The starting design was a 63-residue minibinder that sat against the antirestriction protein ArdA, using its second helix, its first strand and adjoining loops.

Target: MQTLPNVSSYPESTAVGSGTISVFVTNLGKYNEGELVGEWLALPTTSEQVKQCFQRIGIDGINYDEYFLTDYESTVYGVSNYISEHSNLDELNYLACKLDELSHDEMEIYEAVIDVGDYVNSITDLINLSDNLDCFQSLSNISDEYDLGFYWIAESGCYSLKELGNLSNYFDYERYGHDITLEQNGTFYSGNYIYYTGETFSSDYDGESIPEEYCVLTEPNDFDD

Starting binder: MEEIPLSEFLARNGFRRGRPLFRFHEHFKRRGEDASVEARFGGRRYLVTFPADAEEPLIRELP

Structure prediction before any mutation:
């Protein structure tokens, strides 16, 4: 059949703007019926903005009561890799709020730890990481293994070049830096070296108990306007 | 304007947020069904069509 009677509307994306996390919230029922009805939602957001978003896309809790995410973005390196079509808006809003609290220096460490890849496997981990950045150290202006090796021998106070004497001219700083990088599971990010200090990582968020101040999904039945 | 592939339209005009339309096409292509959507880009109106036998969605401007 060439002509379809139901024509849905794909909205102008500029109205929502860019958030730390942005998601395309889609009416699942309409989608399955052949209508692409949804809109971009910037996070952090509010329960009122989510209610209005649902109203505009026809999620009324009566005829259509399910959403899903057909696209998602983040301004923070690597974060969108852990978002899926089934991700919970409350949890994503929680994460977005935590990311908005990070300073420039904290964000650098955050993204570097994600880039390592050993510490994060889920949105739960991303939220917990935002509260555990003091478990990692950033060494400024150390951009390669030679710099790192030289730092630990000459600048850290752990060794004395004076005691090495003329042998210091033959020291293989690059090889030592390489070994340190492997030992510390460190990474070179944005011209700095970031590594795990060995302090206890606290995983206070269990993946289910989202603090109510971040929750934006409300039961449609609980409202009278 | 003539009907063109959606990927060409987005690239030519510098629009980025088209992935839901591509997913929608793949969904209905697997079902062997055609669909269409009115879309807004840059303040203008377009018809995006999703032919089950096409490689990707097609787009043309509405009057």

The binder's helix laid P20, L21, F24 and H27 across a surface including target Y10, Y31 and L36, while its strand paired with the backbone of target Y10. Binder R17, R19 and R23 formed salt bridges with target E73, D71 and E85, respectively. All structures and outcomes here were computed, and none was tested experimentally.

## Step 1: G18A/A52P

Both mutations fell in loops, where G18 grazed target Y10 and A52 had no lasting contact. Predicted affinity after G18A/A52P stood above that of the start, making this the current lead. Neither position gained contacts. Both substitutions may have stiffened their loops, but their contributions could not be separated.

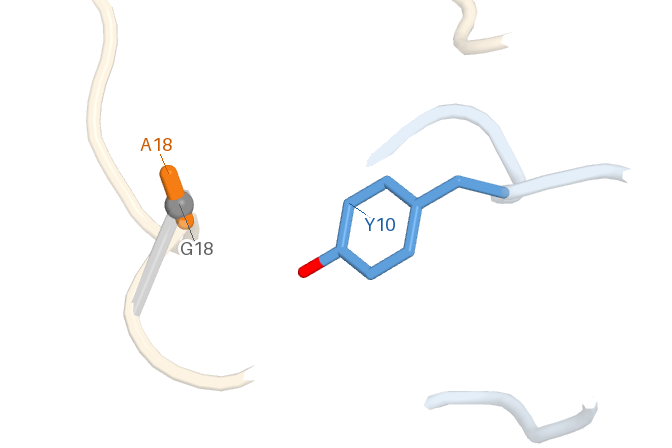
G18A beside target Y10, with the old residue gray, the new orange and the target blue. Each close-up shows one of several predicted models, with close polar atoms joined by dashes; the text counts only contacts that most of the models share.

## Step 2: P20D

Helix residue P20 nestled among target Y10, F24, L36, T70 and D71. Checked in silico, P20D looked like a severe downgrade. The variant could not be placed reliably, probably because it brought a carboxylate into a partly aromatic pocket beside the acidic target D71.

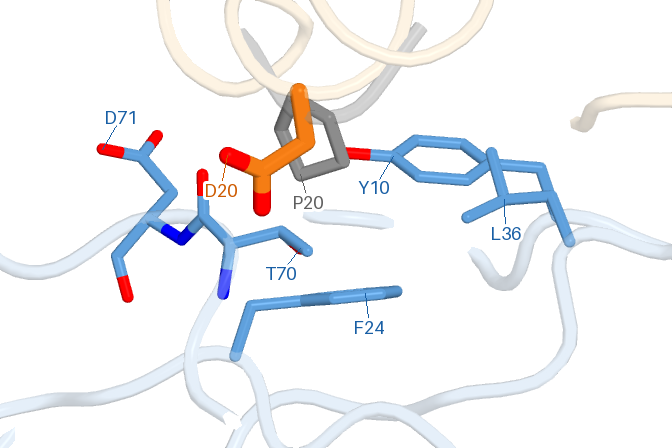
P20D laid onto the earlier pose, with target Y10, F24, L36, T70 and D71.

## Step 3: F24Y

The binder's F24 lay against target Y31, G34, E35 and L36. With F24Y, predicted binding suffered badly. Tyrosine kept those neighbors and hydrogen-bonded to the target G34 backbone, but binder P20 and L21 both lost target L36. Accommodating the hydroxyl seemingly cost packing along the helix.

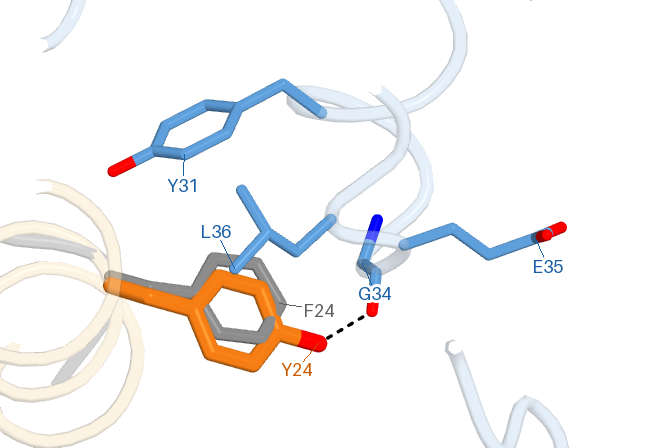
F24Y against target Y31, G34, E35 and L36.

## Step 4: A18L

A18 only brushed target Y10. Computed affinity after A18L fell far below that of the current lead. Leucine did pack against Y10, but binder P20 lost target Y10 and L36, suggesting that bulk in this loop unseated the proline.

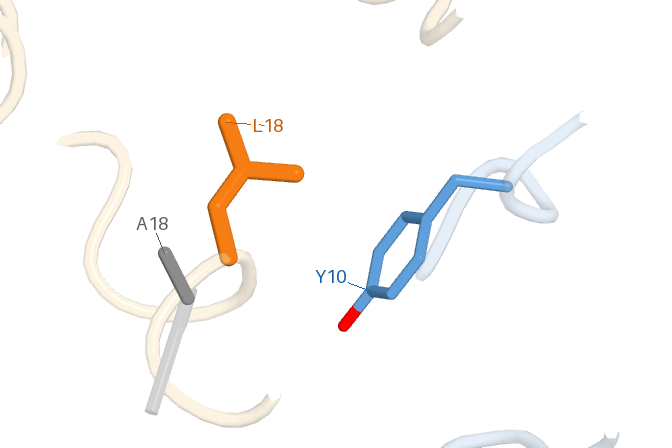
A18L beside target Y10.

## Step 5: A39Y

A39, on the first strand, rested on target Y10. In silico, A39Y looked like a wash and was not kept. The pose shifted, leaving tyrosine just touching target L36. Gains such as binder P20 meeting target W40 may have offset losses, including its contact with L36.

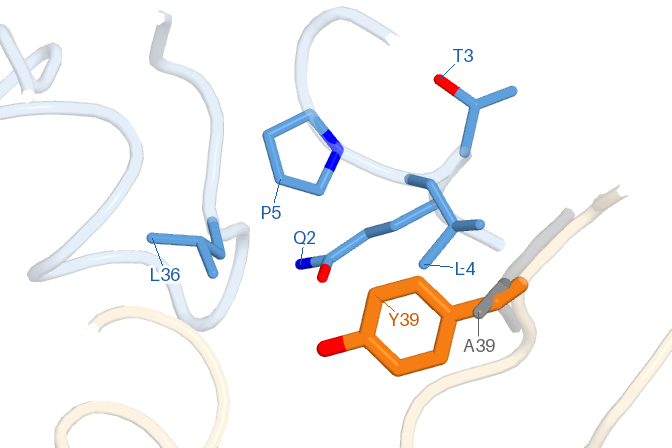
A39Y with the old binder laid onto the new pose, near target Q2, T3, L4, P5 and L36.

## Step 6: T49S

T49, on the second strand, made no sustained contact with ArdA. Predicted binding was essentially unaffected by T49S, and the current lead stayed. Serine likewise remained outside the interface, which probably explained the indifference.

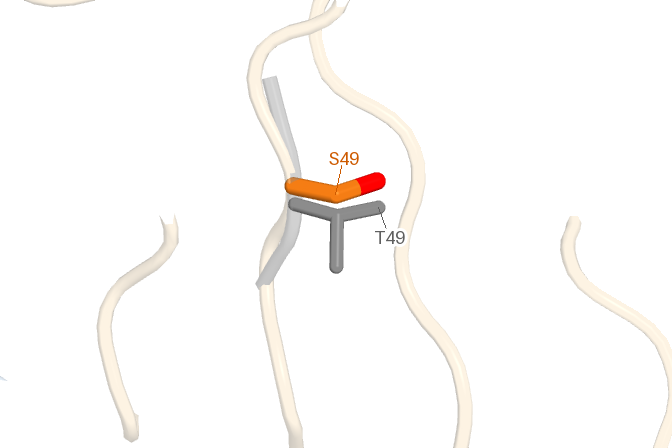
T49S, with no target residue near enough to draw.

## Step 7: A39M

This mutation again replaced the alanine resting on target Y10. Modelled affinity after A39M stood below that of the current lead. Methionine only grazed Y10, and binder R16 lost its salt bridge to target E73. Neither larger residue reproduced alanine's packing, suggesting limited room, for which tyrosine's shifted pose may have compensated.

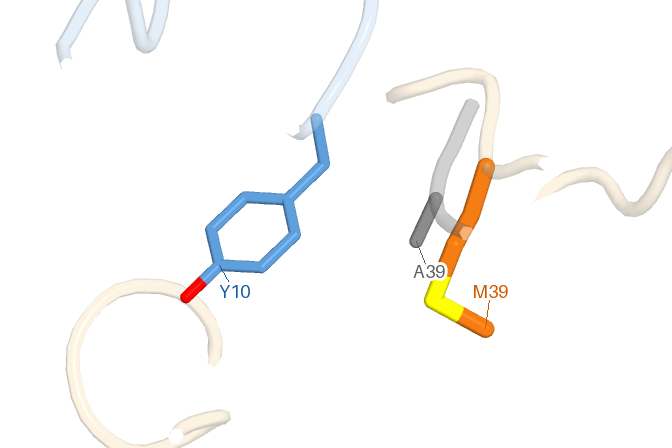
A39M beside target Y10.

## Step 8: F24K

Lysine replaced the binder ring that covered target Y31 and G34 through L36. Computationally, F24K looked like a major downgrade. No dependable pose emerged; a flexible, charged side chain was presumably a poor substitute for a flat, nonpolar face.

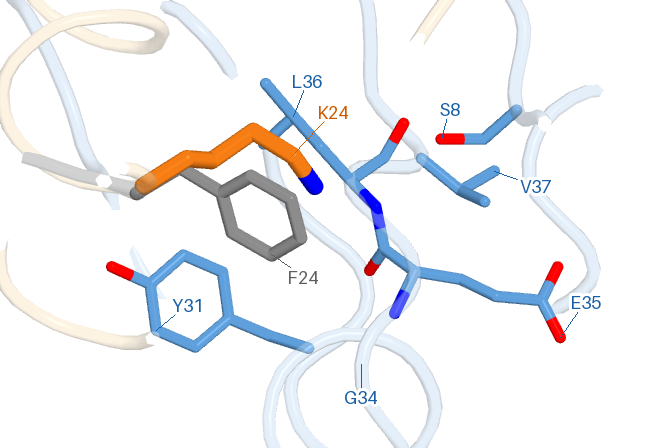
F24K laid onto the earlier pose, with target S8, Y31, G34, E35, L36 and V37.

## Step 9: V37T

V37, on the first strand, leaned against target S8 and Y10. With V37T, predicted binding improved, and the variant became the current lead. Threonine lightly touched target S8, S9, Y10 and L36. It plausibly preserved valine's strand-favoring branched shape while offering a hydroxyl to this serine-bearing edge.

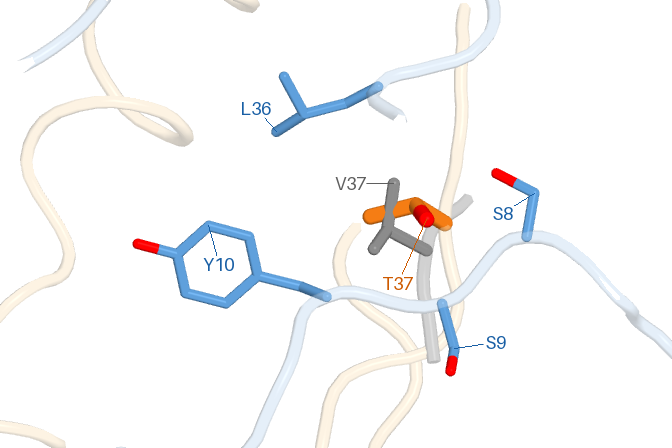
V37T near target S8, S9, Y10 and L36.

## Step 10: F28Q

F28, farther along the helix, contacted target G34. Predicted affinity after F28Q stood above that of the current lead, so the mutation was carried forward. Glutamine scarcely reached G34, but binder H27 gained a hydrogen bond to the target Y31 backbone. Removing the ring may have let the helix settle more favorably.

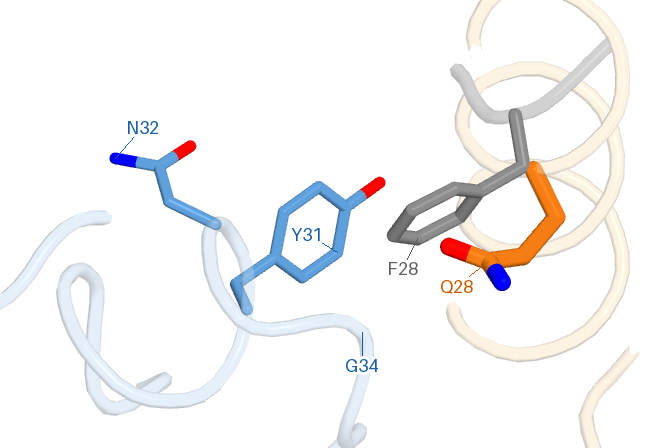
F28Q near target Y31, N32 and G34.

## Step 11: S36F/G42A

Strand residue S36 had no regular partner, while the backbone of loop residue G42 hydrogen-bonded to target E12. Checked in silico, S36F/G42A looked like a downgrade. Phenylalanine reached target L4 and P5, but A42 lost the hydrogen bond and binder R40 stopped packing against E12. The loop may have needed glycine's flexibility, though neither mutation was tested alone.

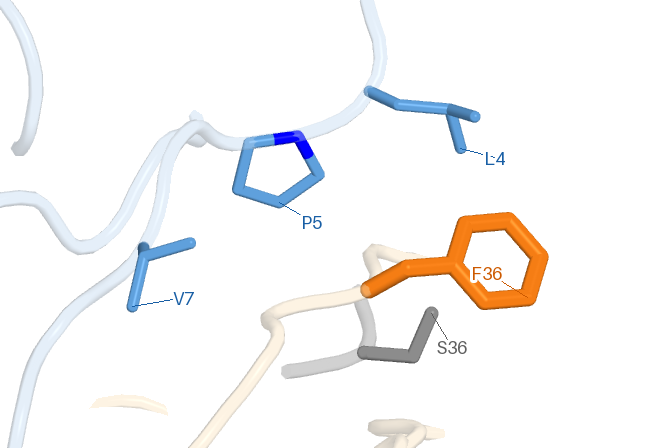
S36F near target L4, P5 and V7.

## Step 12: F24M/E38Q

Binder F24 covered the patch around target Y31, and E38 paired backbone to backbone with target S8 and Y10. Under F24M/E38Q, modelled binding suffered. Methionine kept the ring's neighbors, whereas glutamine lost the pairing and merely skimmed target N6, S9 and Y10. Either the missing ring or the looser strand could have been responsible.

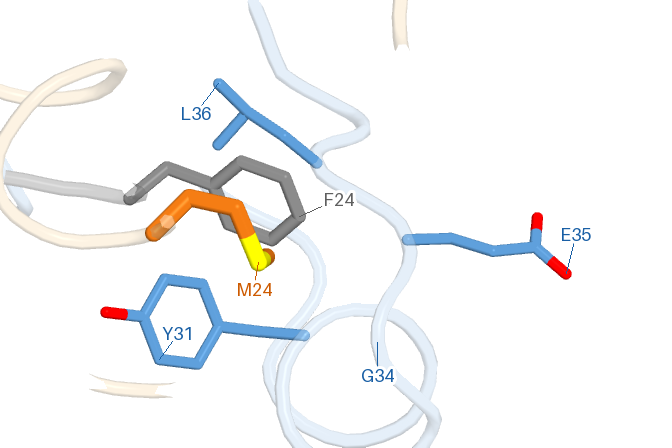
F24M against target Y31, G34, E35 and L36.

## Step 13: S36T

S36, which lacked a stable target contact, was now changed alone. Expected affinity after S36T stood about level with that of the current lead, which was retained. Threonine brushed target V7 and S8, apparently too lightly to matter.

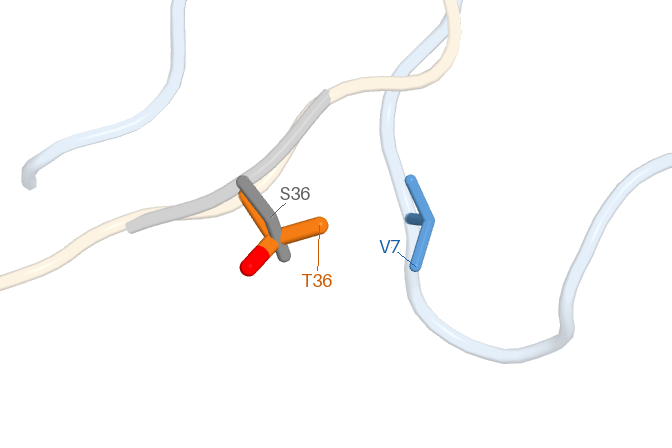
S36T beside target V7.

## Step 14: E38N/R40F

Both strand residues bonded to the target Y10 backbone; E38 also paired with target S8, and R40 lay against target E12. In the calculation, E38N/R40F looked like a wash and was not adopted. Both replacements packed against target S9, and F40 still met E12. The S8 pairing disappeared, but the surviving backbone bonds to Y10 probably held the strand.

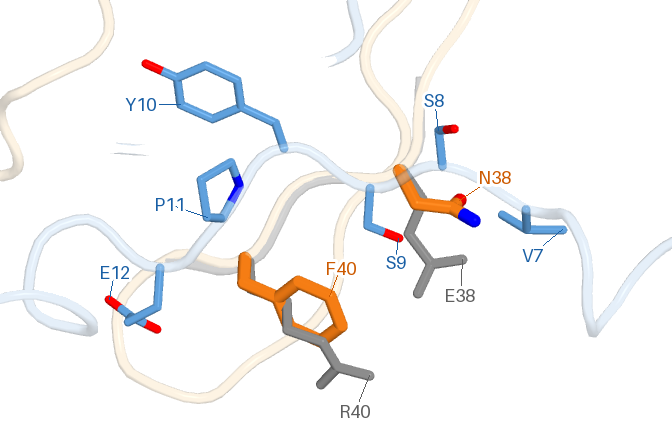
E38N/R40F alongside target V7, S8, S9, Y10, P11 and E12.

## Step 15: F41N

F41, at the strand's end, packed against target Y10. As for F41N, predicted binding suffered. Asparagine only grazed target E12, the pose shifted, and binder P20 also lost Y10. The phenyl ring had likely helped hold strand and helix around that tyrosine.

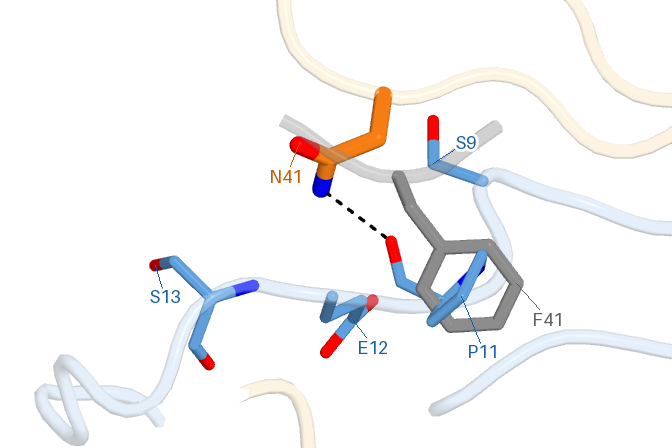
F41N with the old binder laid onto the new pose, near target S9, P11, E12 and S13.

## Step 16: R40T

R40 paired with the target Y10 backbone and rested against target E12. Computed affinity after R40T stood roughly level with that of the current lead, so arginine stayed. Threonine preserved both interactions, suggesting, as phenylalanine had, that backbone mattered more here than charge.

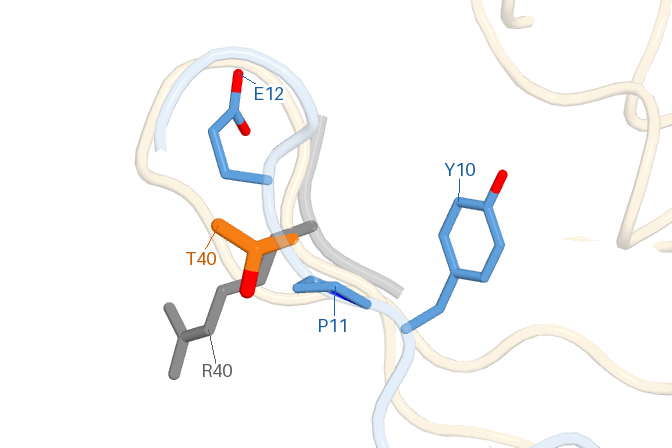
R40T beside target Y10, P11 and E12.

## The final design and what ArdA wants

The best design carried G18A/F28Q/V37T/A52P. It was predicted to bind far better than the start, with a confidently modelled interface.

Final binder: MEEIPLSEFLARNGFRRARPLFRFHEHQKRRGEDASTEARFGGRRYLVTFPPDAEEPLIRELP

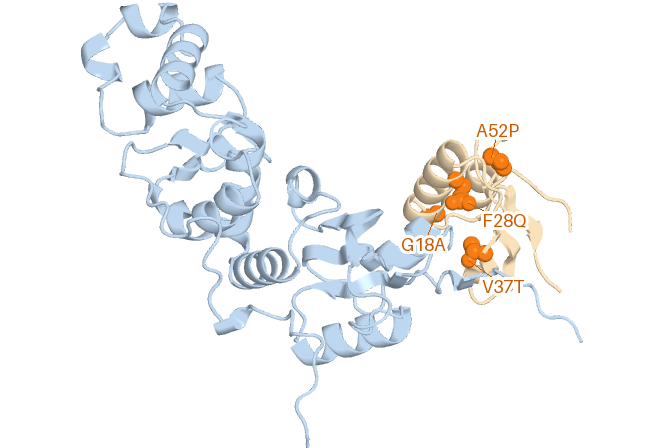
The final complex, with the target pale blue, the binder pale orange and side chains differing from the start as orange spheres.

The predictions favored a close nonpolar fit over target Y10, Y31 and L36, supplied by binder P20, L21, F24 and F41, with small residues at 18 and 39. Polar residues suited the margins: glutamine at binder position 28 and threonine at 37, which hydrogen-bonded to target S8 in the final model.

Binder positions 38 and 40 contributed backbone pairing and tolerated some side-chain changes, while the G42 and G43 backbones held target E12. Binder R16, R17, R19 and R23 matched the acidic target E73, D71 and E85, although these arginines were never varied.

The predictions argued against aspartate at binder position 20, tyrosine or lysine at 24, leucine at 18, methionine at 39 and asparagine at 41. A new contact was generally a poor bargain when it disturbed the helix's seating on target Y10 and L36.